The target is elongation factor P from Erythrobacteraceae.

Target sequence: MTRSLSFAALLGAISSTAFAQGPIDTVLRGPYVCELPGDAAGRAGIPQPDRSFTIESSSRYTAPQGAGTYLRRGVRLDMTSGPRKGEAYLVVRPGFLRERQADGTPGRLRCVLQS

Starting antibody Fv, numbered sequentially along each chain: VH: QVQLQQSDAELVKPGASVKISCKASGYTSTSDPFHWVKQKPEQGLEWIGYIIPLNGYTKYNEKFKGKATLTADKSSSTAYMQLNSLTSEDSAVYFCKMGLWLYWGQGTTLTVSS VL: DIVMTQSQKFMSTSLGNRVSVTCKASQNVNKYLAWFQQKPGQSPKTLIYSATNRYSGVPDRFTGSGSGTDFTLTINNVQSEDLAEYFCQQVKSYPLTFGGGTKLEIK

A model of the two together, with the target as the first chain:
């Protein structure tokens, strides 16, 4: 029922050094549900449905606010058009994203592919 | 948590303009859209539009195009709604909300009276 | 525009009872529906998002059900603090639209 190991191995096998100056990559397609961290007790995250989005084919996304395009280079994912233009994320692993802050460090928001 | 603080109630004359503010505090992002909603006394709620502070992207209910203008200041996490050419039909409580479903401001009462 | 209809404008009940508030969409909205509670003199508060998910801090006596065009907010074991107006909002299509509201009175 769960085959998540093959996704991690596939993305882990793609070396950023081979494509450091190389071509644009994609992000696993499907709906990403976003959350902020839970309370101090470490409980489940606080859902942020307005921040959620779906990754589509041809480097497109859809979101509650509308559709647009994205660009992935290495671990960086940037929304390049549409109502989410300028949003930035880190691809931590296949299907797991964290918001990227202006200084490049991870933000508090995490977005996880639902399958 | 997010808190949304709106500007104070306004009493204005017909034909004037007004600018209502909504400041967000707490765990927010410039990517979080500010929505605006109108509620007339003993009537339903109407969605006016939204603005995303990060990029200035807006969407308006067609009914409110020309009536409302949405702006934002991402550095202060503040959204603004300007209402123009006011009439008695614009008398209402105006809410901001963050996102589609979660956080509501306290409301700003606008009274348009001659 | 998607019209949201709450056919019952007023409901009256007693403490401990179960009430159901209905909301009907003129078109399929999938699960893109929220329920809000507005107590007199207050701003709305979110109860349910995505048709069935309780927002944090909302008592479990509030449940949302339905998808598509027919939606229900059920309040089990009604309490005195549940005196409020309840309304739905669809968020599938712009313009976003609200139901007309249902005022709940506690006898």
């Amino acid at each position: 029922m769960t085959r998540s190991l093959s996704f991690a191995a596939l993305l882990g096998a793609i070396s950023s050094t081979a494509f450091a100056q190389g071509p644009i990559d994609t992000v696993l397609r499907g709906p990403y549900v976003c959350e902020l961290p839970g309370d101090a007790a470490g409980r489940a995250g606080i859902p942020q449905p307005d921040r959620s989005f779906t990754i589509e084919s041809s480097s497109r996304y859809t979101a509650p606010q509308g559709a647009g395009t994205y660009l992935r280079r290495g671990v960086r994912l940037d929304m390049t058009s549409g109502p989410r233009k300028g949003e930035a994320y880190l691809v931590v692993r296949p299907g797991f994203l964290r918001e990227r802050q202006a200084d490049g460090t991870p933000g508090r928001l995490r977005c996880v592919l639902q399958s | 948590q997010v808190q949304l603080q709106q500007s104070d109630a306004e009493l204005v004359k017909p034909g004037a303009s007004v600018k209502i503010s909504c400041k967000a505090s707490g765990y927010t992002s410039t990517s979080d859209p500010f929505h605006w909603v109108k509620q007339k006394p003993e009537q339903g709620l109407e969605w006016i539009g939204y603005i995303i502070p990060l990029n200035g992207y807006t969407k308006y209910n067609e009914k409110f195009k020309g009536k409302a203008t949405l702006t934002a200041d991402k550095s202060s996490s503040t959204a603004y709604m300007q209402l123009n050419s006011l009439t008695s039909e614009d008398s209402a409580v105006y809410f901001c909300k963050m996102g589609l479903w979660l956080y509501w401001g306290q409301g700003t009462t606008l009274t348009v009276s001659s | 525009d998607i019209v949201m209809t709450q056919s019952q404008k007023f409901m009256s009940t007693s403490l401990g009872n179960r009430v159901s508030v209905t909301c009907k969409a003129s078109q399929n909205v999938n699960k893109y529906l929220a329920w809000f509670q507005q107590k007199p003199g207050q701003s709305p508060k979110t109860l349910i998002y995505s048709a069935t998910n309780r927002y944090s801090g909302v008592p479990d006596r509030f449940t949302g059900s339905g998808s598509g065009t027919d939606f229900t907010l059920t309040i089990n074991n009604v309490q005195s603090e549940d005196l409020a107006e309840y309304f739905c909002q669809q968020v599938k299509s712009y313009p976003l639209t609200f139901g007309g509201g249902t005022k709940l009175e506690i006898k």

All structures and outcomes here are computed predictions, untested by experiment.

## Mutant 1

Q: Does VH S29L push predicted affinity up or down?

A: Down. Neither serine nor leucine at this CDR-H1 position gives a reliable pose, so contacts cannot explain the drop. The starting design remains the template.

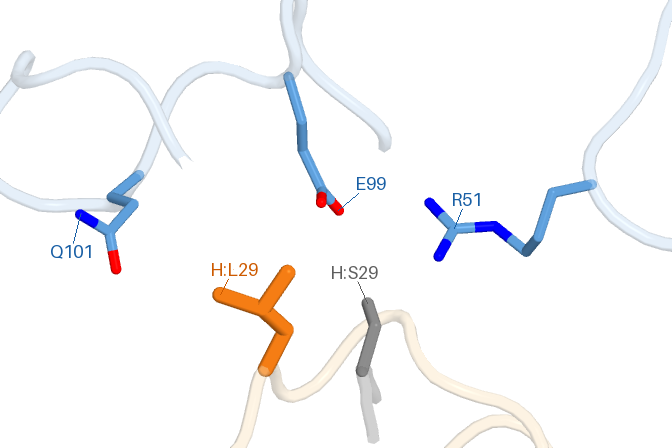
VH S29L near target Arg51, Glu99 and Gln101, with the old side chain gray, the new one orange and target residues blue. The close-ups each come from a single predicted structure, whose polar contacts are dashed; the text counts only contacts that most of the models share.

## Mutant 2

Q: Is predicted binding gained or reduced with VH I52S/Y57T?

A: Gained. A pose emerges in which VH Thr57 grazes target Pro83, while VH Ser52 makes no lasting contact. Smaller side chains may let CDR-H2 settle against the target, though this mutant cannot separate the two mutations. It becomes the template.

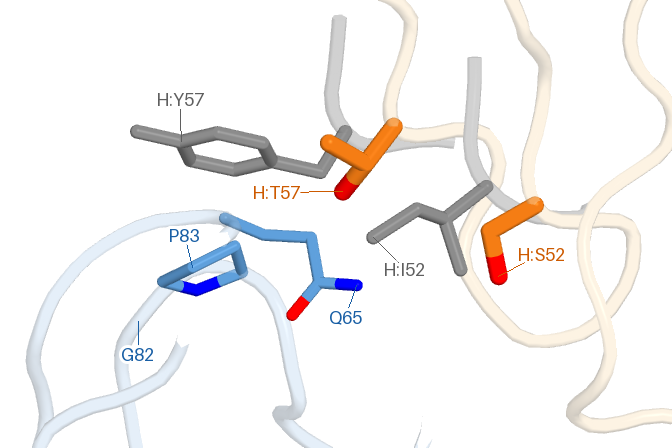
VH I52S/Y57T with target Gln65, Gly82 and Pro83.

## Mutant 3

Q: Is VL N53W predicted to be affinity-enhancing, affinity-reducing or neutral?

A: Affinity-reducing. VL Asn53 in CDR-L2 only brushes target Arg43, and with tryptophan the pose becomes uncertain. The large ring may fit poorly at this polar edge.

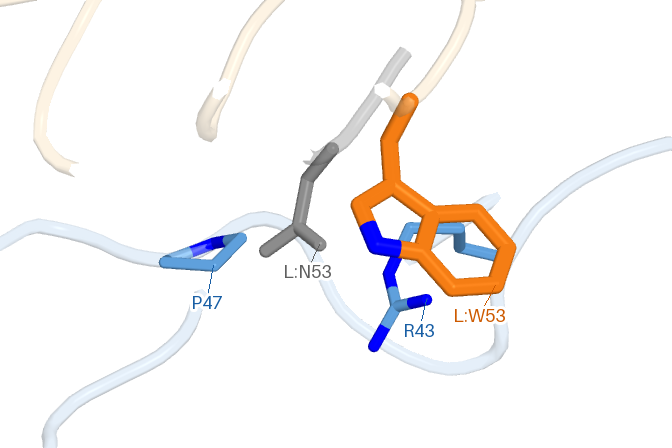
VL N53W with target Arg43 and Pro47.

## Mutant 4

Q: With VH W101R/VL Y94L, would the modelled binder hold the target more firmly?

A: No, far less firmly. VH Trp101 in CDR-H3 has no consistent contact, and VL Tyr94 in CDR-L3 only skims target Pro64 and Gln65. Yet replacing both aromatics leaves no dependable pose, a loss those sparse contacts do not explain.

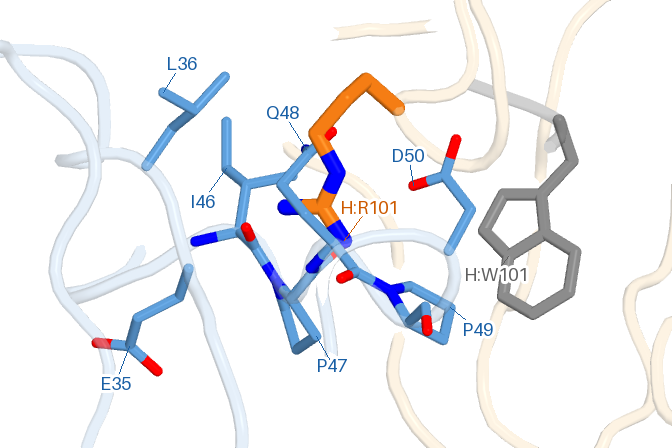
VH W101R laid onto the template's pose, near target Ile46, Pro47, Gln48 and Pro49.

## Mutant 5

Q: Does VH L100R reduce predicted affinity?

A: Yes, sharply. VH Leu100 in CDR-H3 rests against target Pro49 and Asp50. Arginine could in principle pair with the aspartate, but no reliable pose forms. Its long, charged side chain may be hard to bury here.

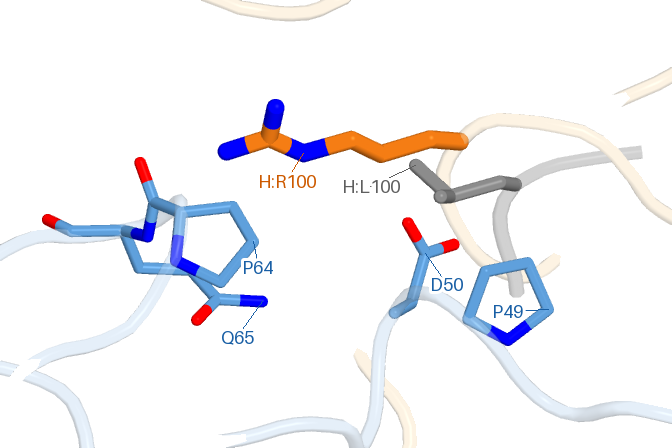
VH L100R with target Pro49, Asp50, Pro64 and Gln65.

## Mutant 6

Q: Is VH L100F predicted to bind better or worse than the template?

A: Better. Phenylalanine keeps leucine's contacts with target Pro49 and Asp50. Elsewhere, VH Tyr50 now meets target Gln65 and VH Leu102 meets target Gln48, so the gain may come from how the surrounding residues settle. This becomes the template.

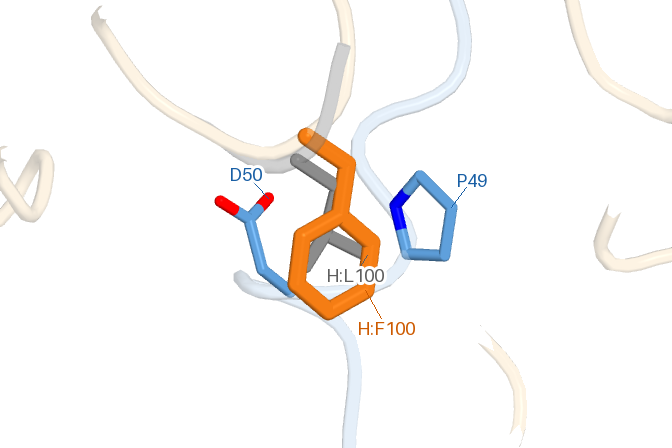
VH L100F with target Pro49 and Asp50.

## Mutant 7

Q: Which way does VH Y27R/L54I move predicted affinity?

A: Down. In CDR-H1, VH Tyr27 lies against target Arg108, which the like-charged arginine hardly reaches. In CDR-H2, VH Leu54 covers target Gly86 and Glu87, while isoleucine keeps only Gly86. Either loss could outweigh a new hydrogen bond from VH Ser29 to target Arg51.

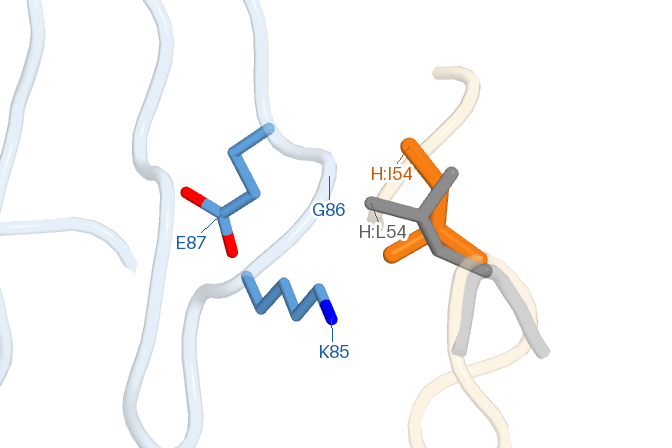
VH L54I with target Lys85, Gly86 and Glu87.

## Mutant 8

Q: Does VH W101Q/L102I gain or lose binding in the model?

A: It loses a great deal. In this template, VH Trp101 hydrogen-bonds to the backbone of target Pro47 and leans on Pro49, while VH Leu102 touches target Leu36 and Gln48. The mutant has no clear pose. Glutamine lacks a broad ring to lay against proline, but the isoleucine may share the blame.

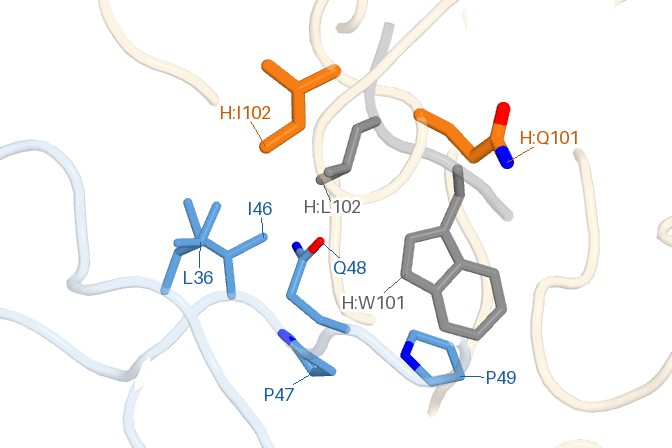
VH W101Q/L102I with target Leu36, Pro47, Gln48 and Pro49.

## Mutant 9

Q: Would you expect VL Y49H/Y94R to enhance affinity, reduce it or be neutral?

A: It is predicted to reduce it greatly. Framework residue VL Tyr49 covers target Ile46 and Pro47, and VL Tyr94 now sits against target Pro64 and Gln65. Without them, no trustworthy pose remains. Histidine and arginine probably suit these proline-bearing patches less well, though their effects are not separated.

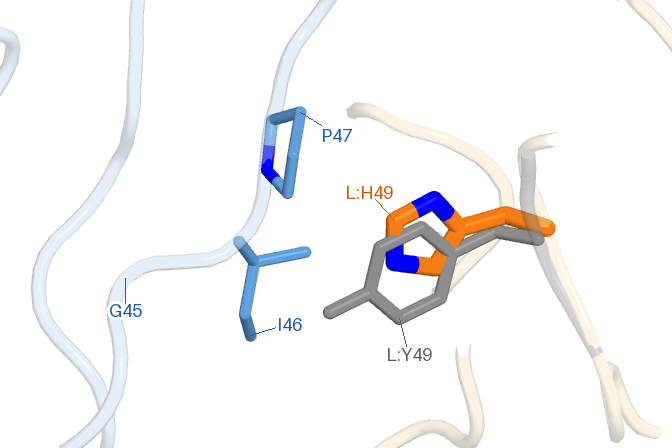
VL Y49H laid onto the template's pose, beside target Gly45, Ile46 and Pro47.

## Mutant 10

Q: Would VH Y50W give a firmer predicted grip?

A: No, a looser one. This CDR-H2 residue trades target Gln65 for Pro83, and the pose shifts, perhaps to accommodate the larger ring. VH Phe100 leaves target Pro49 and Asp50 for Pro64, and VH Thr57 loses target Pro83. New contacts from VH Tyr27 to target Leu36 and Arg51 do not compensate.

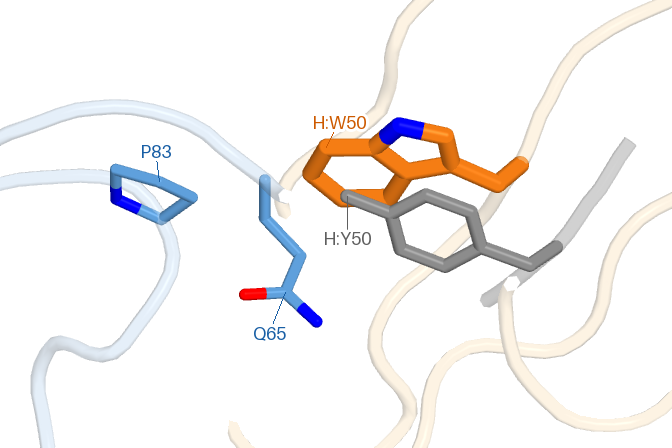
VH Y50W with target Gln65 and Pro83.

## Mutant 11

Q: Does VH S52I lower the computed affinity?

A: No, it leaves it about as is. Serine has no lasting contact, and the restored isoleucine only grazes target Gln65 and Pro83. This suggests that VH Y57T mattered more in mutant 2. The template keeps serine.

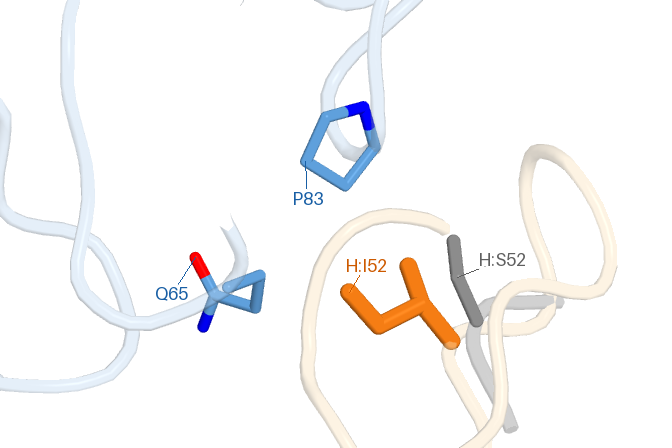
VH S52I with target Gln65 and Pro83.

## Mutant 12

Q: Does VH D32M/VL Y94L bind better or worse in the prediction?

A: Far worse, with no settled pose. VH Asp32 in CDR-H1 forms a salt bridge with target Arg51, which uncharged methionine cannot replace. The mutant also removes the VL Tyr94 ring from target Pro64 and Gln65, so either mutation could be responsible.

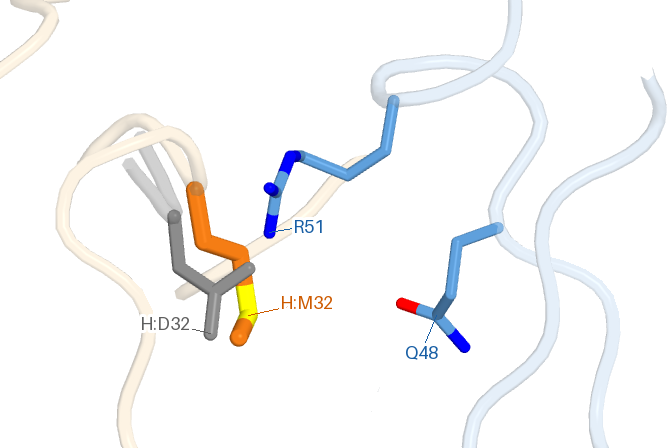
VH D32M laid onto the template's pose, near target Gln48 and Arg51.

## Mutant 13

Q: Does VH N55L send predicted affinity up or down?

A: Far down. VH Asn55 in CDR-H2 hydrogen-bonds to the backbone of target Pro83 and Lys85. Leucine is similar in size but its side chain cannot make these bonds, and the pose becomes unreliable. The amide therefore seems to anchor this loop.

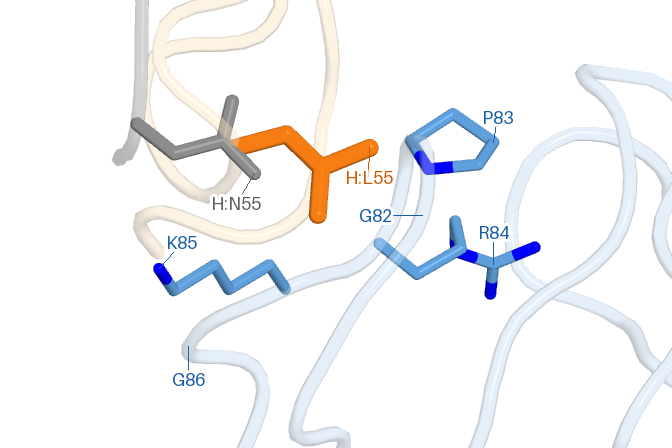
VH N55L laid onto the template's pose, beside target Pro83, Arg84 and Lys85.

## Mutant 14

Q: Is modelled binding gained or reduced with VH D32S/T57Y?

A: Reduced. VH Ser32 gives up the salt bridge and scarcely reaches target Arg51, while VH Tyr57 touches target Gly82 as well as Pro83. The pose shifts: target Pro49 exchanges VH Phe100 and VL Tyr32 for VH Leu102 and VL Tyr49, and VH Trp101 loses its bond to target Pro47. Lost charge, added bulk or both may be the cause.

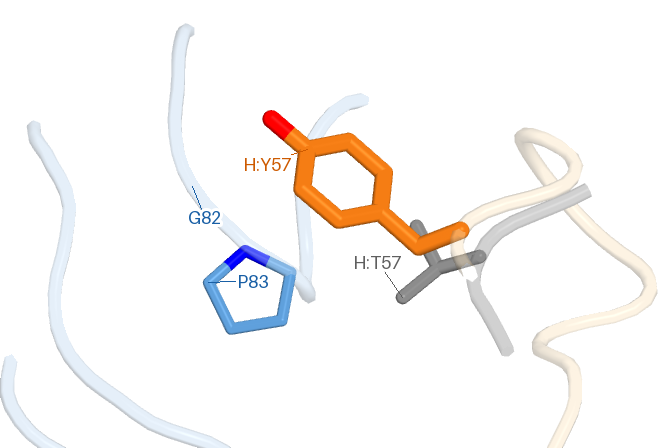
VH T57Y with target Gly82 and Pro83.

## Mutant 15

Q: Does the prediction class VH S29T as affinity-enhancing, affinity-reducing or neutral?

A: Affinity-reducing. VH Ser29 hydrogen-bonds to target Glu99, whereas threonine only brushes it. The hydroxyl survives, but the extra methyl group may keep it from lining up.

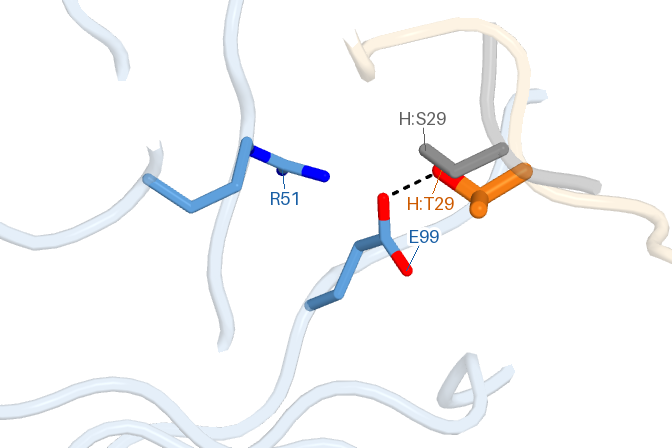
VH S29T with target Arg51 and Glu99.

## Mutant 16

Q: With VL Y32D/Y94K, is the binder expected to hold on more firmly?

A: No, much less firmly. VL Tyr32 in CDR-L1 rests on target Pro49, and VL Tyr94 on target Pro64 and Gln65. With both replaced, no convincing pose appears. Charged groups are probably poor substitutes for rings against proline, though neither mutation is tested alone.

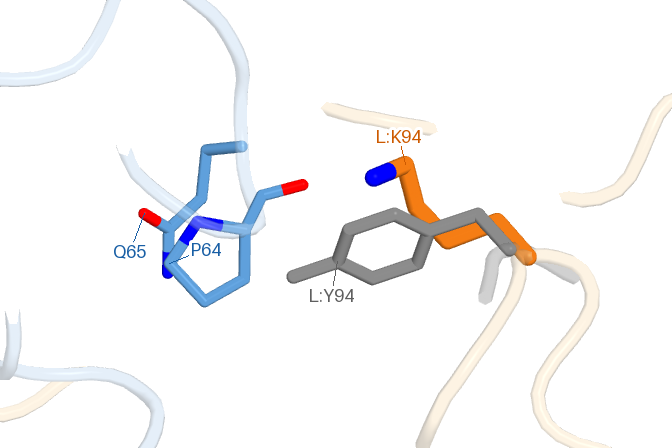
VL Y94K laid onto the template's pose, beside target Pro64 and Gln65.

## Mutant 17

Q: Does VH T28V/F100S reduce predicted affinity?

A: No, it raises it greatly. VH position 28 makes no steady contact as threonine or valine. VH Phe100 simply rests on target Pro49 and Asp50, whereas serine fits against Gln48 and Pro49 and hydrogen-bonds to Gln48 and the Asp50 backbone.

Nearby, VH His35 gains packing and a hydrogen bond with target Asp50. The VH Gly99 backbone bonds to target Gln48, which VH Leu102 no longer touches. The small hydroxyl side chain plausibly makes room for this polar network, although a contribution from VH Val28 cannot be excluded. This becomes the template.

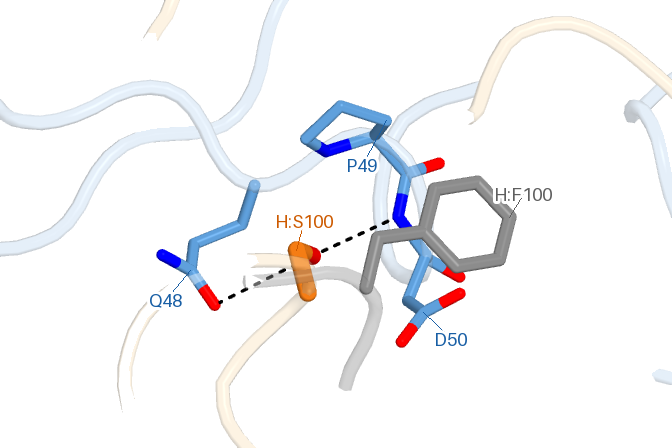
VH F100S with target Gln48, Pro49 and Asp50.

## What the predictions favor

The best design is mutant 17, which carries VH T28V/I52S/Y57T/L100S. It has a confidently modelled interface and is predicted to bind far better than the start.

Final sequence: VH: QVQLQQSDAELVKPGASVKISCKASGYVSTSDPFHWVKQKPEQGLEWIGYISPLNGTTKYNEKFKGKATLTADKSSSTAYMQLNSLTSEDSAVYFCKMGSWLYWGQGTTLTVSS VL: DIVMTQSQKFMSTSLGNRVSVTCKASQNVNKYLAWFQQKPGQSPKTLIYSATNRYSGVPDRFTGSGSGTDFTLTINNVQSEDLAEYFCQQVKSYPLTFGGGTKLEIK

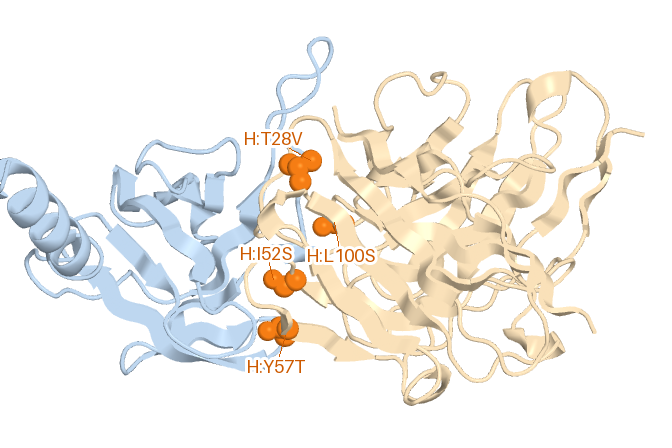
The final complex, with the target pale blue, the binder pale orange and side chains that differ from the start as orange spheres.

The predicted interface centers on target Ile46 to Arg51. Its nonpolar residues, Ile46, Pro47 and Pro49, favor aromatic and aliphatic cover from VH Trp101 and Leu102 and VL Tyr32, Tyr49, Tyr55 and Val91. Its polar residues favor matched partners: VH Ser100, Gly99 and His35 for target Gln48 and Asp50, and acidic VH Asp32 for target Arg51.

Around this center, the predictions favor the VH Asn55 amide against the backbone of target Pro83 and Lys85, with compact VH Thr57 alongside. They also favor VH Ser29 at target Glu99, and tyrosines at VH 50 and VL 94 around target Gln65. VH Tyr27 and Leu54 add packing at target Arg108 and Glu87, respectively, while VH 52 accepts serine or isoleucine.

Single mutations argue against arginine at VH 100, leucine at VH 55, tryptophan at VH 50 or VL 53, and leucine or threonine at VH 29. Replacing VH Asp32, VH Trp101 or the contacting VL tyrosines also looks unfavorable, though that evidence comes only from double mutants.